Mutating a minibinder against a bacterial glycosyltransferase

The target was a group 1 glycosyl transferase from Paramaledivibacter caminithermalis, or possibly one domain of it: MKPIYARSKVLLVPSICHEGFGRIIIEANINQVPVIASNVGGIKEAMGDGQVIIDDYLNINCFIDELNYLLNNYDWYKQLKKEALKNSIRFQETNLIQILNQFKV

The starting design was a 75-residue minibinder: QSDDFAVRLARAFLEKRGLNVDDFREVREPLPEADMVEISFRPKDEEESDSIRIYVDPDNPRIVILFPDGLLPER

This is the structural model for those sequences.
């Protein structure tokens, strides 16, 4: 688990289905790995307010365009790393078990 | 199915970066301890190079794609 984040700069969650991703998003954010994810229920709640959410998540090009934009805009990437850290702190300040249980349904 | 979407995304991303998909090996390995399958795109000519890694729960459509440091800019 932990070694995979040490060699990663971005996590994509391009799921078209529901919940079950809250823990993986939180784990990436703890390691300062920003997340780009589909706008699907429980995924959105795990992402918080400042990370990249894709509305047209059936369109592969939306994810690719966002990745390409990130690669060409280092200041934006740095901002997303800050947002990932903020989200990880948010979960430390809240009842983490209660939040994760919402994503287990 | 779900892994097909992730594989197509990884291939399209490599093409967008101007890379030839045929220069990469697509390797599938079960990870029974995690109840997942790892699909990796590894450069054929570099064993120690970073790879795109995709983790799929075969029973549910959970797709997680991790991009290595080598495919993102540093400044």

The site centered on a target strand running from K9 to V13. The binder's fourth strand paired with it through backbone hydrogen bonds, from binder I65 to target L12 and from binder F67 to target K9 and V10. The binder's first helix covered a hydrophobic patch formed by target I60, F63, I64, L67 and L71, and its tail reached target Y74.

All structures and binding changes described here were computed, not measured. Each mutant was built on and compared with the best design so far, called the reference. Mutations always refer to the binder.

1. Under D69E/R75Q, the predicted interface became neither stronger nor weaker. Glutamate 69 lay against target K9 as aspartate had, while glutamine 75 only grazed target Y74, where arginine had rested. That arginine contact apparently contributed little. The starting design remained the reference.

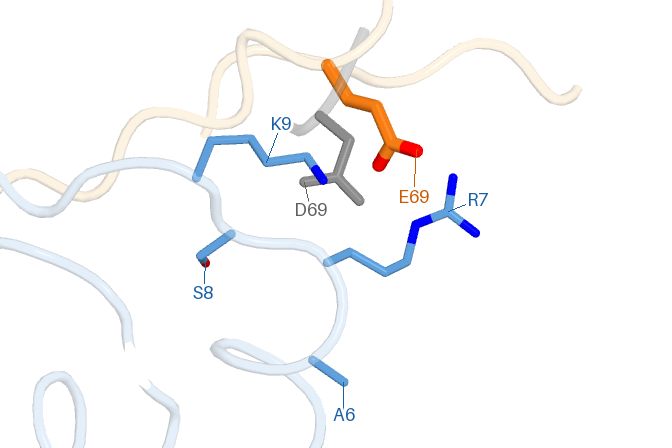
Binder D69E beside target A6, R7, S8 and K9, with the old side chain in gray, the new one in orange and target residues in blue. In every panel, a dashed line is a polar contact in that particular model; the description keeps to bonds found in a majority of the models.

2. With P61G/L72F, the binder likely ranked above the reference. Binder L72 had touched target K9 and L71; phenylalanine kept both and added target V10, L67 and L70. Glycine 61 gave up only faint contacts, and binder Q1 gained hydrogen bonds to the target backbone. The ring plausibly filled a hydrophobic recess more completely, although the mutations were not tested separately. Both were carried forward.

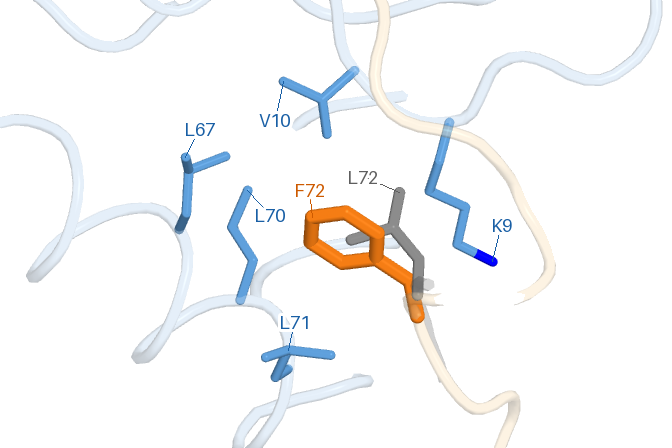
Binder L72F among target K9, V10, L67, L70 and L71.

3. For I63V/V64P, the prediction was looser binding. Binder position 63 was marginal before and after. Binder V64 had packed against target L11, F21 and I24, whereas proline retained only I24, and binder Q1 lost its contacts. Proline lacks an amide hydrogen and restricts the backbone, so it may have suited the pairing strand poorly. The reference stood.

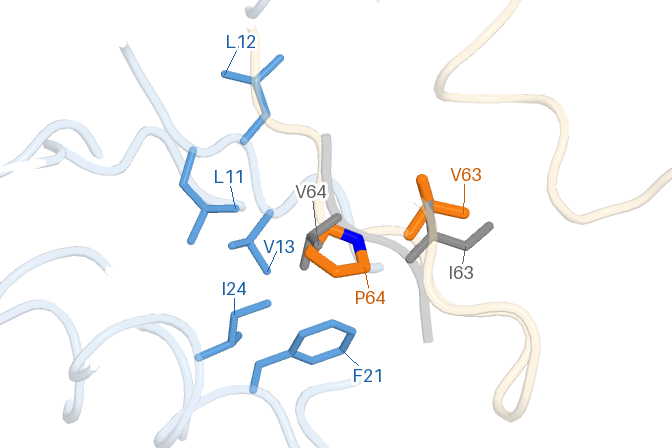
Binder V64P and I63V near target L11, L12, V13, F21 and I24.

4. Once R62I/I65V was made, the modelled interaction was severely undermined. Binder R62 had lain along target G20 and F21, which the shorter, branched isoleucine scarcely reached. Valine 65 lost both the packing and the backbone hydrogen bond that isoleucine had made with target L12. Together the changes seem to have loosened this end of the strand pairing, and neither was kept.

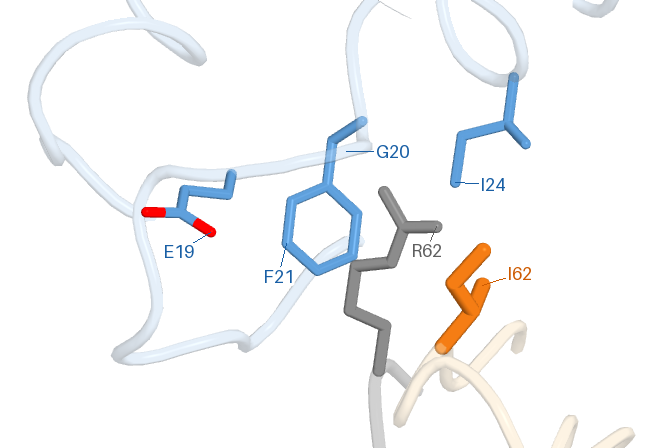
Binder R62I near target E19, G20, F21 and I24.

5. The mutant R8K/I65F was predicted to be a looser binder than the reference. In the binder helix, lysine 8 largely lost the contact that arginine had made with target I60. Phenylalanine 65 preserved the interactions with target L12 and added P14, but binder Q1 came away from the target. The ring may have been too bulky, or the helix contact may have mattered. The mutant was set aside.

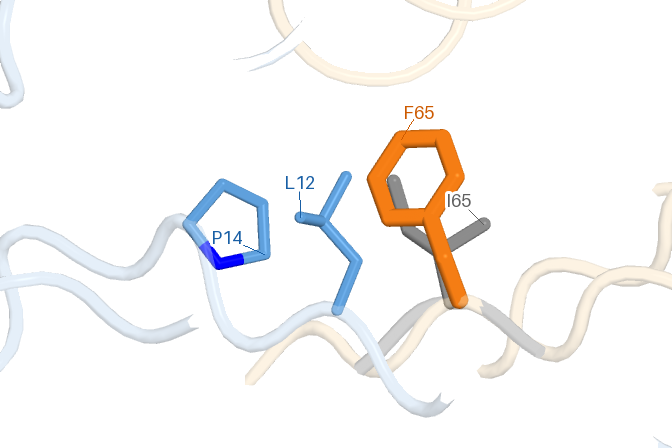
Binder I65F beside target L12 and P14.

6. The I63V/F67L variant bound the target better in the prediction. Leucine 67 retained the backbone bonds to target K9 and V10 and the packing on target L12 and L67, while valine 63 remained peripheral. Elsewhere, binder F5 gained target F63 and binder R62 gained target C17, though binder Q1 lost its hydrogen bonds. Smaller side chains may have let the binder settle differently, but the local contacts offered no clear explanation. This became the reference.

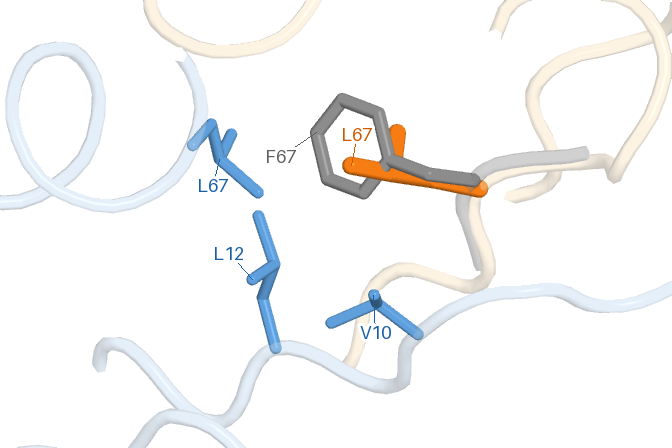
Binder F67L against target V10, L12 and L67.

7. Under V64S/R75W, the computed interface became stronger. Binder R75 had reached only target Y74, whereas tryptophan spread across target K9, L71, Y74 and Y77. A broad indole ring suits such a surface of aromatic and aliphatic groups. Serine 64 gave up valine's packing on target L11, V13, F21 and I24, although neighboring binder V63 now rested on target P14. Tryptophan seemed the likelier source of the gain, and both mutations entered the reference.

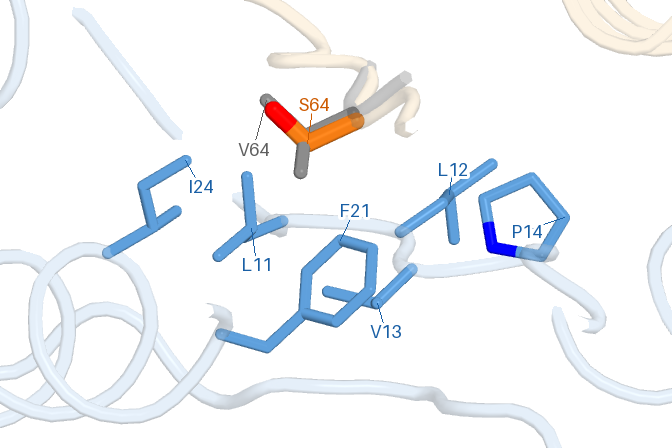
Binder V64S facing target L11, L12, V13, P14, F21 and I24.

8. With R17Q/S64P, the binder likely ranked far below the reference. Glutamine 17 exchanged arginine's packing on target L71 for a hydrogen bond to target N68. Proline 64 contacted target L11, F21 and I24 more fully than serine, but binder F5 and R8 lost parts of their hold on the hydrophobic patch. Both mutants with proline here had now fared poorly, consistent with a strained strand, though each carried a second change. Neither mutation was retained.

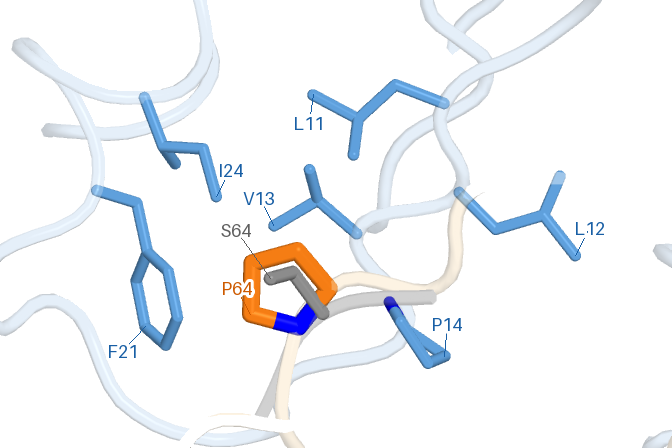
Binder S64P facing target L11, L12, V13, P14, F21 and I24.

9. For F13V/S64I, binding was expected to be looser. Binder F13 had extended from the helix onto target L67, which valine hardly reached. Isoleucine 64 restored hydrophobic contact with target L11, F21 and I24, yet the pair still fell short, suggesting that packing there could not replace the helix's aromatic ring. The reference was unchanged.

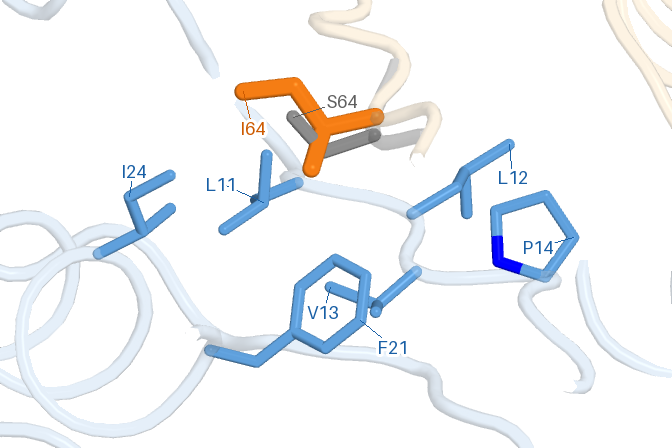
Binder S64I facing target L11, L12, V13, P14, F21 and I24.

10. Once R62I/W75R was made, the predicted interaction was weakened. Isoleucine 62 kept target C17 and G20 but lost F21. Restoring arginine at binder position 75 replaced tryptophan's broad footprint with a slight brush against target Y74. A new hydrogen bond from binder S49 to target R7 apparently did not compensate for reduced coverage at both ends of the site. Binder R62 and W75 stayed.

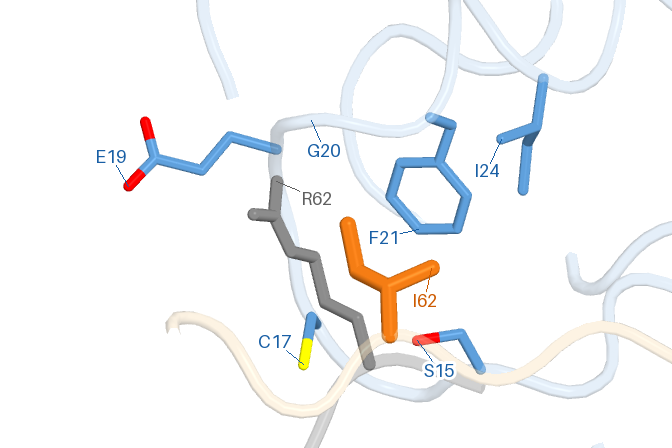
Binder R62I near target S15, C17, E19, G20, F21 and I24.

11. The mutant F13A/I65L was modelled as a looser binder than the reference. Alanine 13, like valine before it, left target L67 almost untouched. Leucine 65 maintained the backbone bond and packing with target L12 and also reached P14. The missing ring was the more evident defect, although a poorer fit of leucine could not be excluded. The pair was dropped.

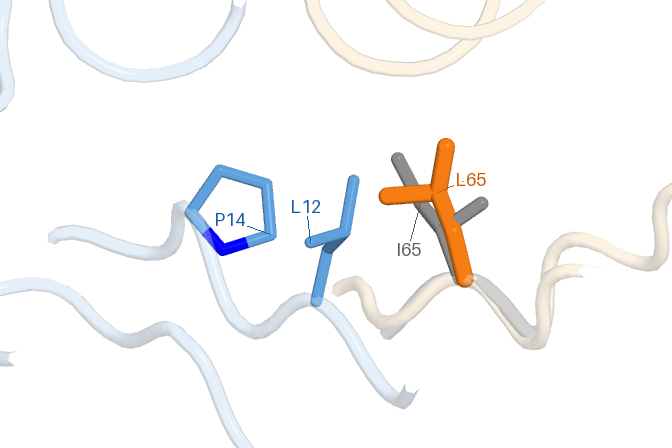
Binder I65L beside target L12 and P14.

12. The R17F/L66H variant bound the target worse in the model. Phenylalanine 17 kept arginine's contact with target L71 and added target L67 and N68, while binder K16 lost target N68. Histidine 66 touched the same target residues as leucine: I4, Y5 and L11. Placing a polar imidazole against this nonpolar surface may have carried a desolvation cost. Neither change was adopted.

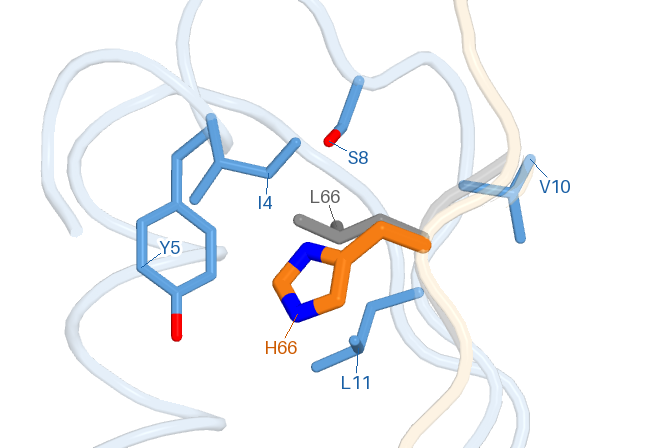
Binder L66H among target I4, Y5, S8, V10 and L11.

13. Under L67Y/F72N, the predicted interface became much weaker. Tyrosine 67 preserved leucine's backbone bonds and packing partners but brought bulk and a hydroxyl into hydrophobic surroundings. Asparagine 72 lost phenylalanine's contacts with target K9 and V10, keeping only L71, and binder P73 slipped off target L71. Both changes added polarity where nonpolar side chains had served, a plausible reason for the large loss. The reference held.

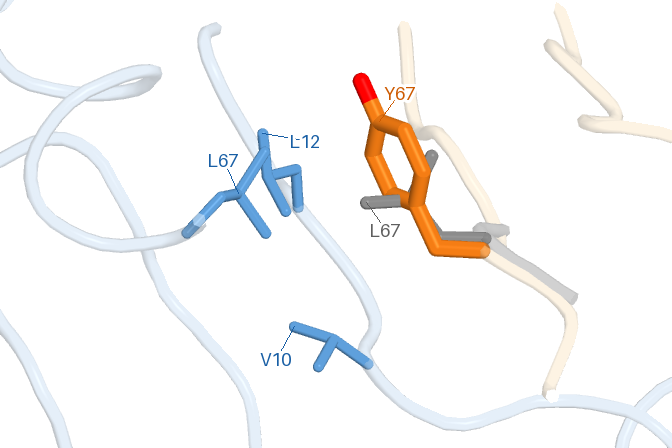
Binder L67Y against target V10, L12 and L67.

14. With L9M/V63L, the binder likely ranked alongside the reference. Methionine 9 kept leucine's contacts with target L12, P14 and F63 and added I60, while binder F5 lost target F63. Leucine 63 stayed on target P14 but left S15. These conservative exchanges seemed merely to redistribute the packing and were not carried forward.

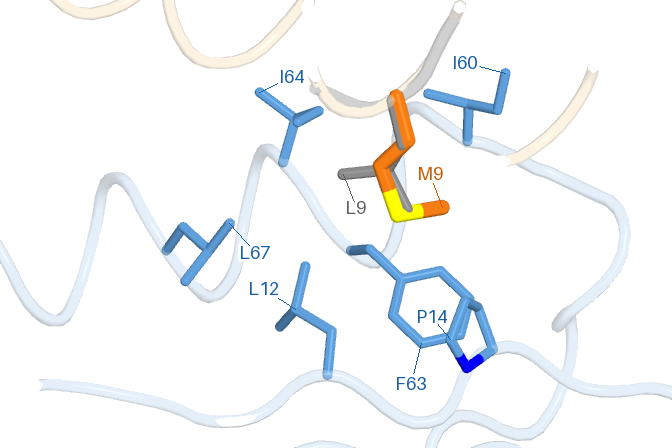
Binder L9M among target L12, P14, I60, F63, I64 and L67.

15. For S64F/I65V, binding was predicted to be about the same as for the reference. Phenylalanine 64 packed on target L11 and I24, which serine had only skimmed. Valine 65 this time kept both its backbone bond and its packing with target L12, so valine alone did not necessarily break the pairing in mutant 4. The two changes were either individually mild or offset each other, and the reference stayed.

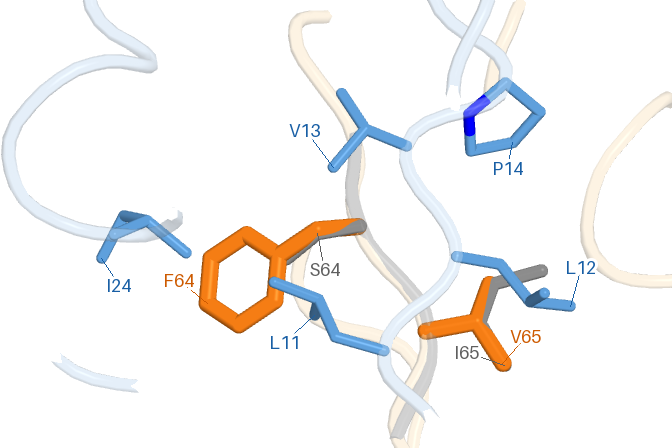
Binder S64F and I65V near target L11, L12, V13, P14 and I24.

16. Once Y55E/I65Y was made, the computed interaction was greatly undermined. Binder Y55, on the third strand, had covered target I4; glutamate abandoned that contact and put a charge near target I24. Tyrosine 65 kept the interactions with target L12 and added P14, as phenylalanine and leucine had in other unfavorable mutants. Lost hydrophobic cover and crowding could both have contributed. The mutant was discarded.

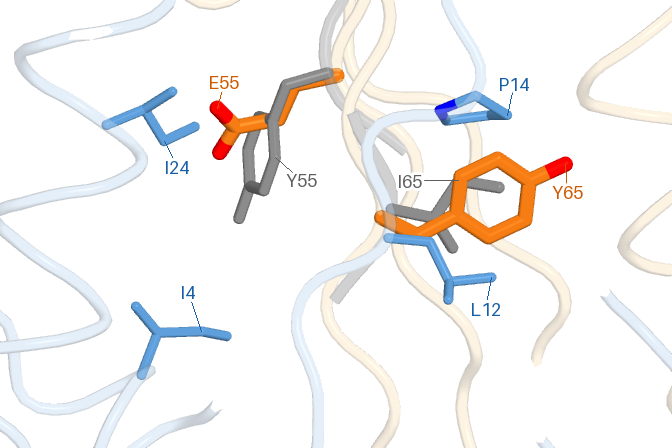
Binder I65Y and Y55E near target I4, L12, P14 and I24.

17. The mutant L67M/L71I was expected to be a looser binder than the reference. Methionine 67 reproduced leucine's backbone bonds and its packing on target L12 and L67. Binder residue 71 made only glancing contact with target L71 in either form. These contacts did not explain the decline, though ordering a flexible methionine may have been costly. Neither mutation was kept.

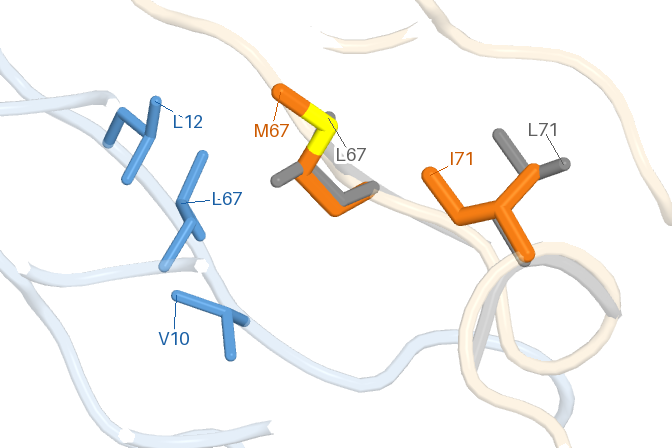
Binder L67M and L71I near target V10, L12 and L67.

The best design overall was mutant 7, which carried P61G/I63V/V64S/F67L/L72F/R75W relative to the start. It was predicted to bind far better than the starting design, with a confidently modelled interface.

Its sequence was: QSDDFAVRLARAFLEKRGLNVDDFREVREPLPEADMVEISFRPKDEEESDSIRIYVDPDNGRVSILLPDGLFPEW

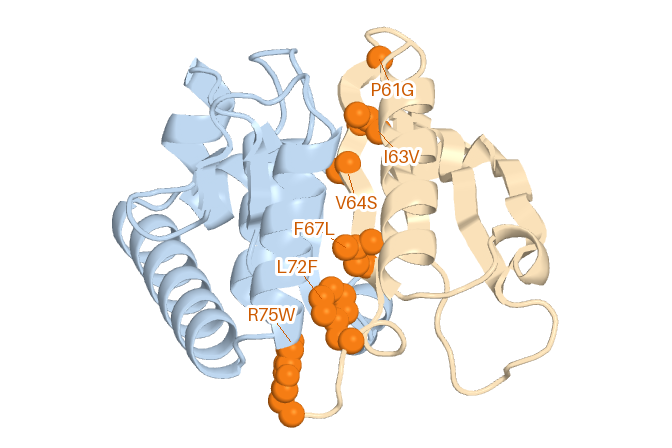
The final complex, with the target in pale blue, the binder in pale orange and side chains that differ from the start as orange spheres.

For this target, the predictions favored a paired strand flanked by hydrophobic packing, though paired mutations left each position's share uncertain. Binder positions 65 and 67 supplied backbone bonds to target K9, V10 and L12. Position 65 suited the β-branched isoleucine, with valine tolerated in one setting, and position 67 did best with leucine. Binder L66 and Y55 covered the surface around target I4, and the long R62 lay across target C17, G20 and F21. On the helix, binder F5, L9 and F13 covered target L12, P14 and the patch from I60 to L67. In the tail, the favored residues were aromatic: F72 against target K9, V10 and L71, and W75 extending to target Y74 and Y77.

Binder positions 9, 63 and 64 allowed some variation. The predictions argued against proline at binder position 64, isoleucine at 62, small side chains at 13, aromatic rings at 65, and polar replacements at 55, 66, 67 and 72. Additional contacts alone were no guarantee of better predicted binding.